# Reading a minibinder interface on the sodium pump beta-2 subunit

The surface our binder covers is a patch of β-strands bearing tryptophan and leucine side chains, bordered by loops and a helical stretch that offer valines, exposed backbone and several acidic groups. It belongs to the sodium/potassium-transporting ATPase subunit beta-2 from Panheteroptera.

Target sequence: MERRAAFFLALFALSAAEPISLKFYPHNEDRNDTLIWYNVSMYHAWSNQLDNLLEVYSNPKHTEGRKENLMNCSYTKPPTEGKVCNIPVQHFKPCTSKNHFGYKKGTPCIFLELQKSEGWKPRFFNSTKSLPKSMPQALKSYIQSVTQVNTKTWQTVWVTCEGETPSDIEFIGPVHYLPQQGIPSYLLSGSEHKGYLPPIMAVYLEAPARGVVINIECRAWVPAATNDTKTVVASTKFQYLIDG

The binder has 74 residues and meets this surface with two helices.

Starting binder sequence: MSDFTKSEQRLLIKTARLLRRAVRRRARKEGINDEDAVFALAYRLFSRSMRRKLGLDDVSDADLEAIFREIVSE

Computed backbone of the complex, before any changes:
Amino acid sequence: MERRAAFFLALFALSAAEPISLKFYPHNEDRNDTLIWYNVSMYHAWSNQLDNLLEVYSNPKHTEGRKENLMNCSYTKPPTEGKVCNIPVQHFKPCTSKNHFGYKKGTPCIFLELQKSEGWKPRFFNSTKSLPKSMPQALKSYIQSVTQVNTKTWQTVWVTCEGETPSDIEFIGPVHYLPQQGIPSYLLSGSEHKGYLPPIMAVYLEAPARGVVINIECRAWVPAATNDTKTVVASTKFQYLIDG
Amino acid sequence: MSDFTKSEQRLLIKTARLLRRAVRRRARKEGINDEDAVFALAYRLFSRSMRRKLGLDDVSDADLEAIFREIVSE
């Protein structure tokens, strides 16, 4: 029994080499109900869920081993043996509890959690020429600007959130990413270490249209294998309807 | 429905089902078990969204409601 279970787990780990997934917050009790239908006068229903999410990241006692193993990380200082990276929640400003994550003002924050499979060996784009044609031009321009300042930032899983149709692109309005438009590689390192948490980032909708369903797709971008005709893109889709 | 493109049809279907599910879920959480009330609110939200997204000001309410009813009938 246990030998077969151990053998099965080893085979599953080897065969499950693909790749990453995105989860969004806040969400309905059933994650398959992807519509965030909210009323700005009842903003606590959603902002409290984000308070609870961020409490996990701000209080190391909530995760076994995290208090002992926590360190500050950067592109030049990835986690050392046994360590896990701090994810400072203050870096998500203006997506903060004090601002009710924008829900009181109709400018909601969405948090994206990047999960990776245990078998995925991270790969990153390494030049502007390697960026897929399907990648939005605004993201390509952003990547160029940040990697010119610091070439280590190439080690990033890049992220977009866009309206799905032309009308959704209009209705979603300006989108801001915090702390940056991607998940740095060092936040994915140490996933086997006790106290590890999947990295999160915030997506701030500055001026979304109210009274209309907005279809949103967020994507995480990683390079495809050299002979693969598909770009490996993790995505999640959800909808906002903002009343009030 | 035949007057809409394939992409418009997909959006109409997706949105109608999404809203009917969401309205029903909220009603049940509030202890409301009134399918006519669920339909009425879900249609109102659907109509408002689809008219803005697809430019349906020239489509009568009767025609749009008939489309909605056809989609959400299971």

All structures and binding changes here are computed rather than measured, and reflect how a structure prediction model judges each interface. Each design makes substitutions in the running best, which at first is the starting binder.

## 1. R26H/R52H

Q: Binder R26 lies against target W37 and hydrogen-bonds to its backbone. Binder R52 bonds to the backbone of target R210 and touches V212. Is R26H/R52H harmful or helpful to the complex?

A: Harmful, in the prediction, so it is set aside. H26 still touches target W37, and H52 meets target F171 and V212, but both backbone bonds disappear. Histidine may be too short to make them, though the two losses need not matter equally.

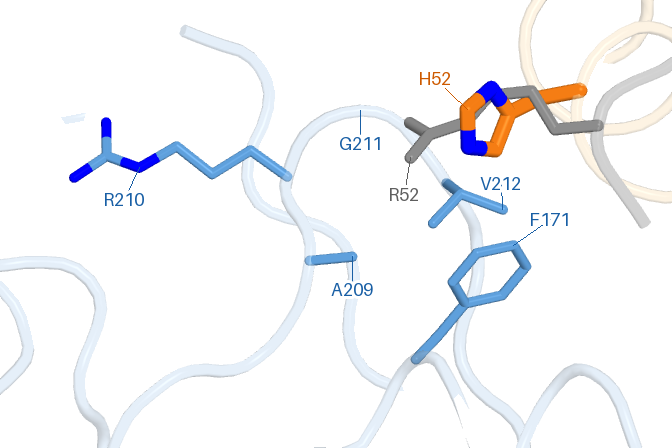
R52H is shown with the old side chain in gray, the new one in orange, and target residues including F171, R210 and V212 in blue. The close-ups each come from a single predicted structure, whose polar contacts are dashed; the text follows the consensus of the predictions, so the two can differ.

## 2. L18A/R26D

Q: Binder L18 rests on target L35 and Q239, while R26, farther along the first helix, holds target W37. Would L18A/R26D bind less well than the running best?

A: Yes, it is predicted to bind less well. A18 hardly reaches its former partners, and D26 stays against target W37 without the backbone bond. Binder K14 also ends up near the like-charged target K237. Lost hydrophobic cover is a plausible contributor.

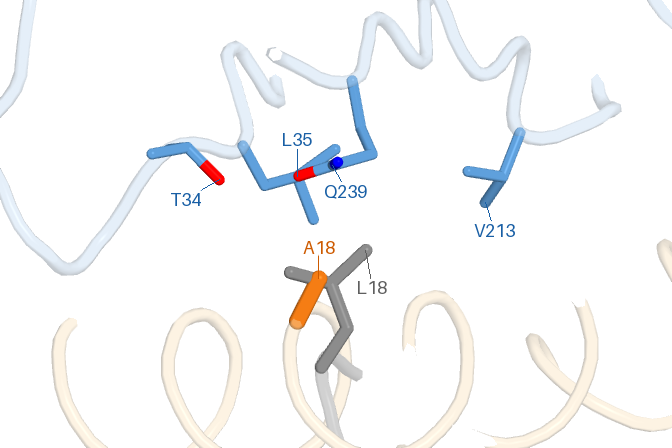
L18A is shown near target L35, V213 and Q239.

## 3. L45W/S49I

Q: On the binder's second helix, L45 contacts target W37 and L241. S49 sits against target V212 and V213, bonding to the V213 backbone. If you tried L45W/S49I, what would you anticipate?

A: A large predicted decline. Both new side chains find contacts, but isoleucine has no hydroxyl for the backbone bond. Binder L19 also loses target V213, and binder R48 loses target G211, suggesting that the added bulk disturbs a close fit.

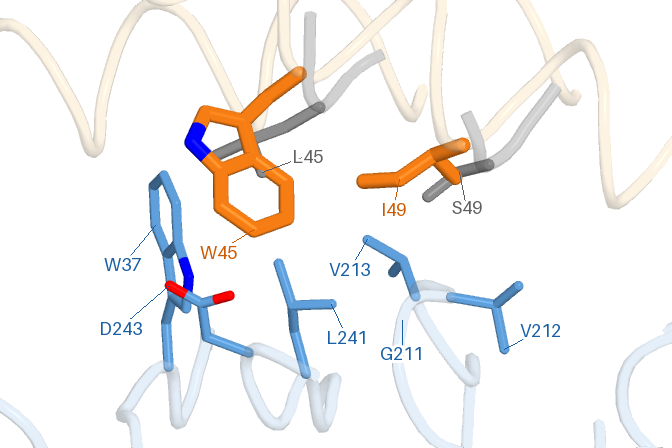
L45W/S49I is shown with target W37, V212, V213, L241 and D243.

## 4. L19Q/A22L

Q: Binder L19 leans on target V213, and A22 only grazes target L35 and W37. Would you expect L19Q/A22L to destabilise the complex?

A: Yes, the complex is predicted to be greatly destabilised. The binder cannot be placed reliably, so no contacts explain the result. Polarity beside a valine or crowding at position 22 could be responsible.

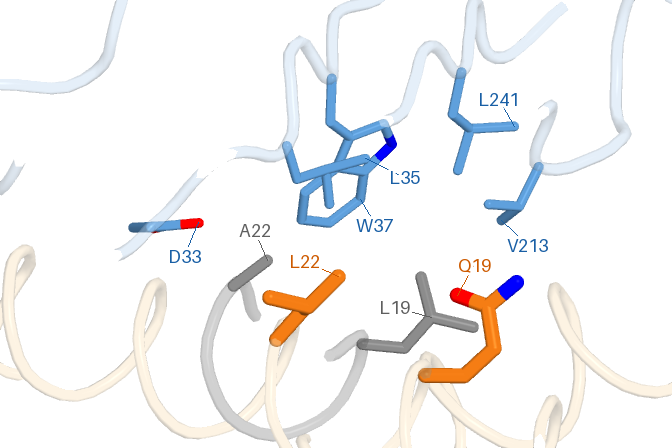
L19Q/A22L is shown with target L35, W37 and V213.

## 5. L19Y/V23K

Q: Binder L19 and V23 make hydrophobic contacts with target V213 and W37, respectively. Should L19Y/V23K go into an affinity-maturation round?

A: No; it seems to undermine predicted binding severely. The binder adopts a different pose, in which neither new residue keeps a consistent hold on the target. A bulky ring and a charge probably suit this patch less well than compact aliphatic groups.

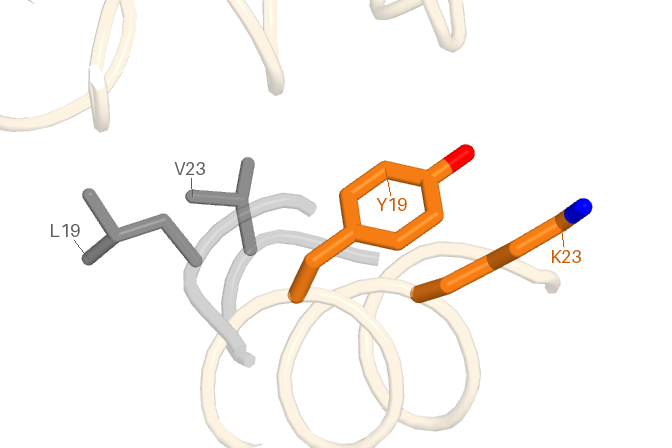
L19Y/V23K is shown with the old binder laid onto the new pose and no target residue near enough to draw.

## 6. R26M/R52D

Q: Binder R26 and R52 bond to the target backbone at W37 and R210. Could R26M/R52D cost the binder some of its grip?

A: Yes, the modelled grip loosens. M26 touches target W37 without the bond, and D52 scarcely reaches the target. Binder R48 also loses its bond to target G211 and its salt bridge to D243. A short acidic residue may be unsettling the second helix's hold on this loop.

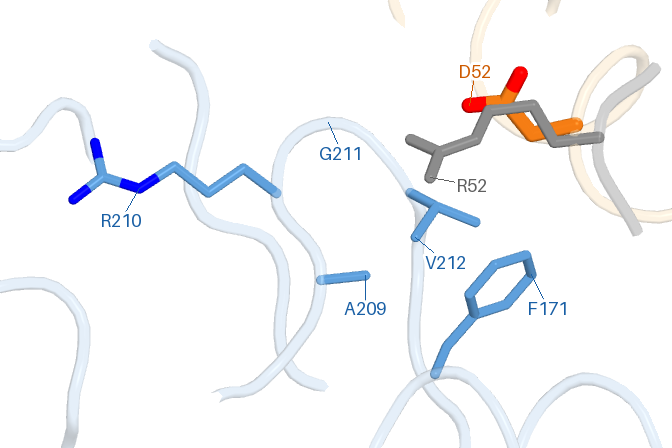
R52D is shown beside target F171, R210, G211 and V212.

## 7. R48L/R52H

Q: Binder R48 bonds to the backbone of target G211 and pairs with D243, while R52 holds target R210 and V212. Is R48L/R52H harmful or helpful?

A: Very harmful, according to the model. L48 only brushes the loop, and H52 retains just target V212. The fall exceeds that of design 1, which shared R52H, hinting that the polar contacts of R48 matter.

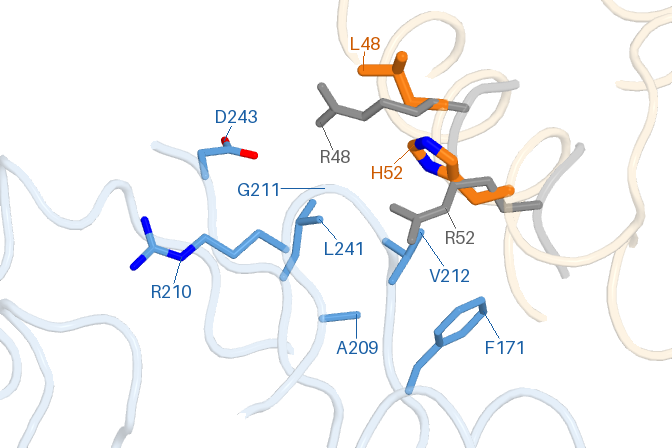
R48L/R52H is shown with target R210, G211, V212 and D243.

## 8. V23W/S49H

Q: Binder V23 touches target W37, and S49 nestles against target V212 and V213. Would V23W/S49H bind less well than the running best?

A: Yes, far less well in the prediction. The pose shifts: W23 now meets target V213, while H49 bonds to target D33 and W37. The two positions have roughly traded sides of the site, perhaps because the original arrangement has no room for these rings.

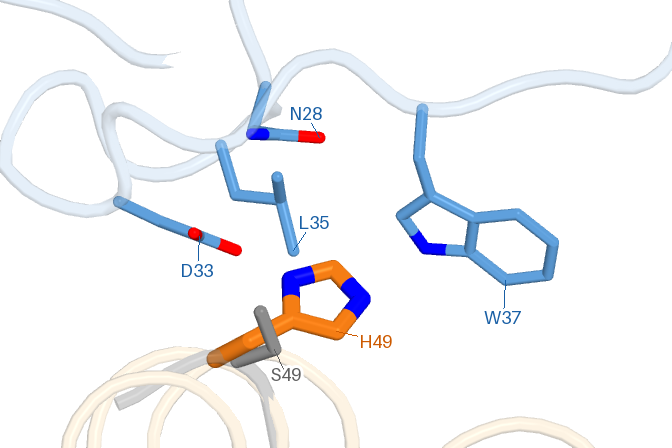
S49H is shown near target D33, L35 and W37, with the old binder laid onto the new pose.

## 9. R25N/K53R

Q: Binder R25 forms a salt bridge with target D33. K53 pairs with target D168, bonds to the V213 backbone and touches S167, F171 and V212. What would you anticipate from R25N/K53R?

A: A predicted improvement, and this becomes the running best. N25 hydrogen-bonds to target D33. R53 keeps most of lysine's partners, giving up target S167 and adding a bond to T165. Elsewhere, binder K14 gains a bond to target N215, while binder R21 loses its salt bridge to target D33. The rearranged polar network may explain the gain, but neither substitution can be credited alone.

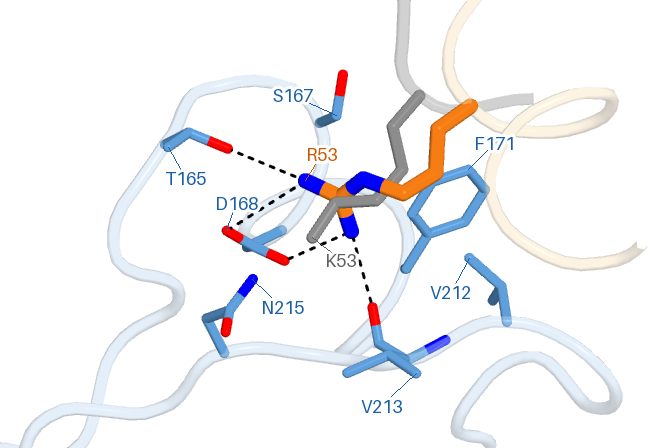
K53R is shown among target T165, D168, F171 and V213.

## 10. R21I/A22I

Q: Binder R21 now bonds to the backbone of target N32 and touches D33, and A22 rests on target L35. Would you expect R21I/A22I to destabilise the complex?

A: Yes, severe destabilisation is predicted, and no dependable pose emerges. Isoleucine cannot replace arginine's hydrogen bond, and, as in design 4, position 22 may lack room for a larger group.

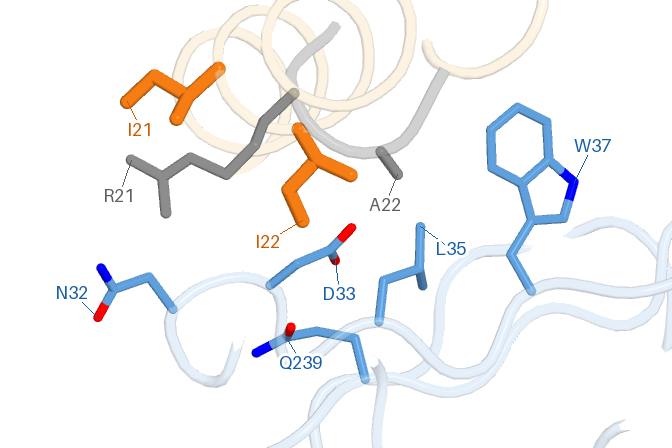
R21I/A22I is shown with target N32, D33, L35 and W37.

## 11. L18F/S49F

Q: Binder L18 covers target L35 and Q239, while S49 touches target V212 and bonds to the V213 backbone. Should L18F/S49F go forward for affinity maturation?

A: No; computed binding falls sharply. The placement is too uncertain to read contacts from. Designs 3 and 8 also enlarged S49 and fared very poorly, which suggests a tight space, although each carried a second substitution.

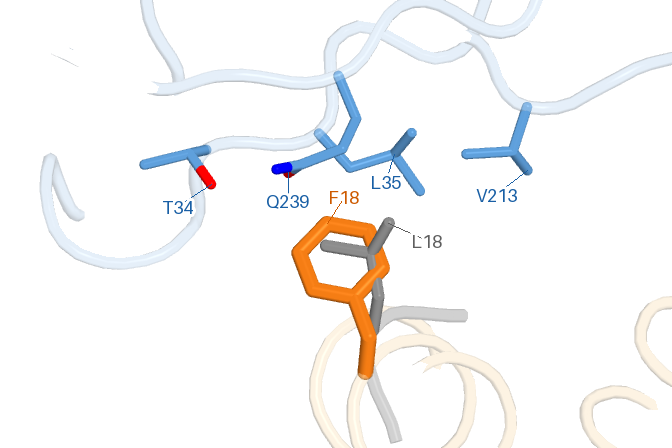
L18F is shown near target L35, V213 and Q239.

## 12. A22G/R26K

Q: The methyl of binder A22 meets target L35, and R26 holds target W37. Could A22G/R26K cost some grip?

A: Yes, the predicted grip loosens greatly. G22 makes almost no contact, and K26 touches target W37 without the backbone bond. Glycine removes the methyl and tends to weaken helices, making it a likely but unproven cause.

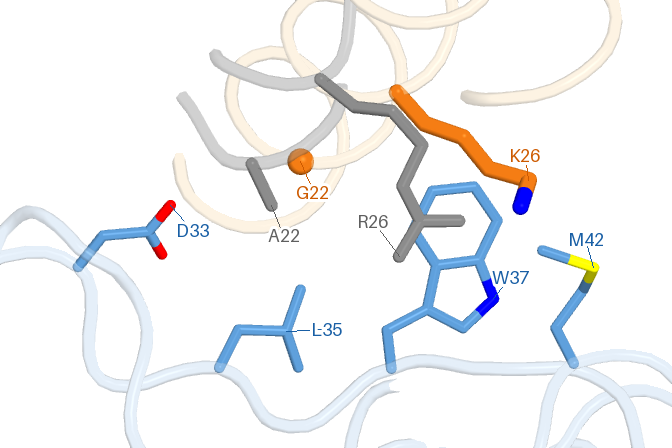
A22G/R26K is shown with target D33, L35 and W37.

## 13. K14R/G55N

Q: Binder K14 pairs with target E164 and bonds to N215. G55, in a binder loop, has no lasting target contact. Is K14R/G55N harmful or helpful?

A: Helpful, by prediction, and both substitutions join the running best. R14 keeps both polar interactions and also lies against target N215, while N55 makes no consistent contact. Arginine's broad, flat tip may improve the fit, though an indirect effect of the loop remains possible.

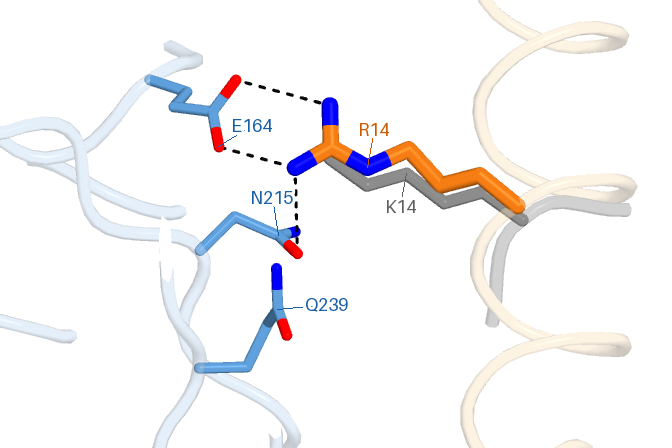
K14R is shown with target E164, N215 and Q239.

## 14. I13R/A22S

Q: Binder I13 has no regular target partner, and A22 sits on target L35. Would I13R/A22S bind less well than the running best?

A: No, it is expected to bind about as well, and the running best stands. R13 finds no regular partner either. S22 keeps target L35 and adds a bond to D33. Serine seems small enough to fit, but the extra bond brings no evident gain.

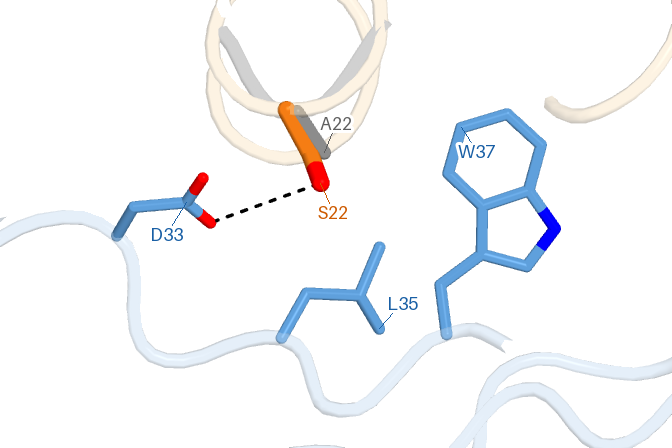
A22S is shown beside target D33, L35 and W37.

## 15. T5S/R53K

Q: Binder T5 lies in a loop without stable target contact, and R53 engages target T165, D168, F171 and V213. If you tried T5S/R53K, what would you anticipate?

A: Essentially no predicted change, so it is not kept. S5 remains unengaged. K53 loses target T165 but retains the D168 salt bridge and V213 backbone bond. Either basic residue appears to serve, which cautions against crediting design 9 to K53R alone.

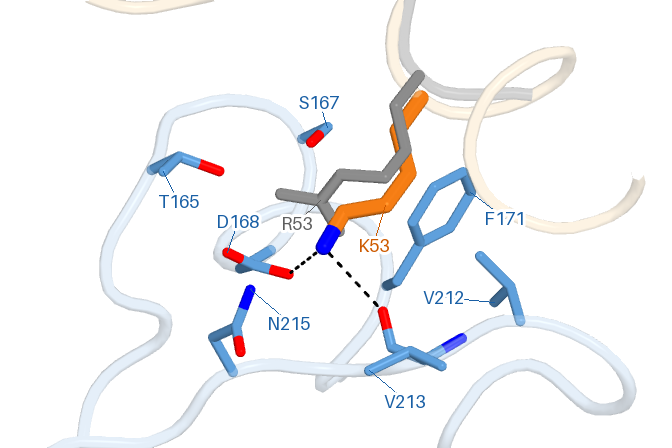
R53K is shown among target T165, S167, D168 and V213.

## 16. R21Q/L45V

Q: Binder R21 lies along target N32 and D33, bonding to the N32 backbone. L45 spans target W37 and L241. Would you expect R21Q/L45V to destabilise the complex?

A: Yes, the modelled complex is strongly destabilised. Q21 merely skims the loop, and V45 keeps target W37 but loses L241. Both replacements are shorter, so lost reach is a reasonable explanation.

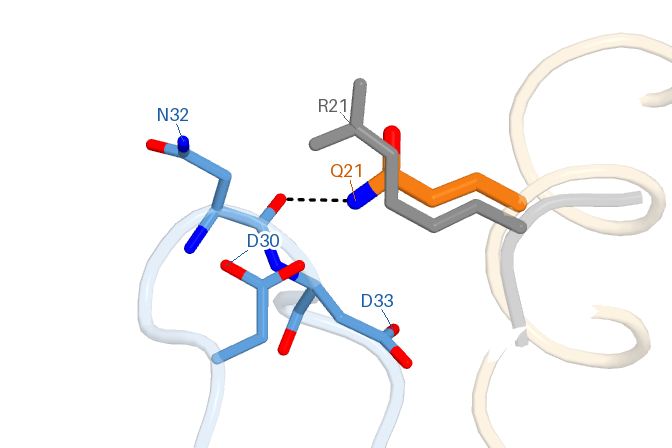
R21Q is shown near target D30, N32 and D33.

## 17. R26Q/R52K

Q: Binder R26 and R52 still bond to the target backbone at W37 and R210. Should R26Q/R52K go into an affinity-maturation round?

A: Optional; predicted binding seems unaffected, and the running best stays. Q26 touches target W37 without the bond, whereas K52 preserves both the bond to target R210 and the contact with V212. The bond from position 26 therefore looks dispensable here, pointing toward position 52 as the likelier problem in designs 1 and 6.

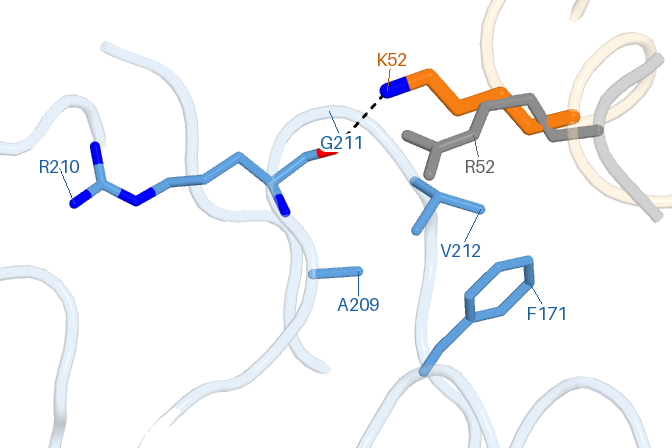
R52K is shown beside target F171, R210 and V212.

## What this target wants from a binder

The best design overall is design 13, carrying K14R/R25N/K53R/G55N. It is predicted to bind better than the start, and its interface is modelled with confidence.

Final binder sequence: MSDFTKSEQRLLIRTARLLRRAVRNRARKEGINDEDAVFALAYRLFSRSMRRRLNLDDVSDADLEAIFREIVSE

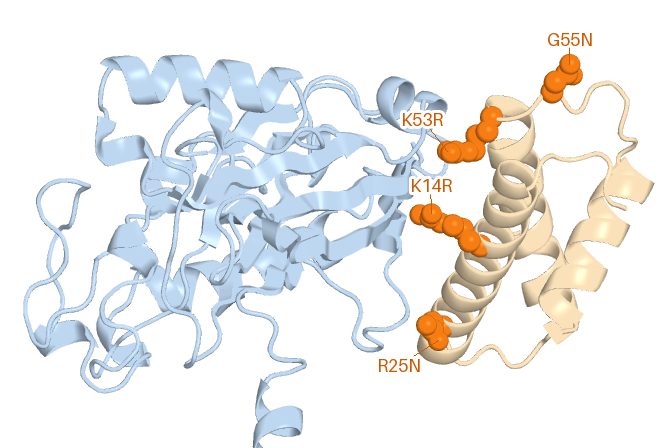
The whole final complex is shown with the target in pale blue, the binder in pale orange, and side chains that differ from the start as orange spheres.

Because substitutions came in pairs, preferences at single positions are inferences. At the centre, the predictions favor aliphatic binder residues of the original size: L18, L19, V23 and L45, covering target L35, V213, W37 and L241. Binder L41 also touches target W37 but is untested. Two nearby binder positions seem to need small side chains: alanine or serine at 22, and serine at 49, where it bonds to the target backbone.

Around the rim, the predictions favor long basic side chains. Binder R14 reaches target E164 and N215, R21 reaches target N32 and D33, and R48 links target G211 and D243. Either arginine or lysine serves at binder 52, for the target R210 backbone, and at 53, for target D168 and V213. Neutral polar residues are accommodated at binder 25 (asparagine) and 26 (glutamine).

The predictions disfavor designs that put bulk at 22 or 49 or glycine at 22, that change the size or polarity of the hydrophobic centre, or that strip the long basic side chain from 21, 48 or 52.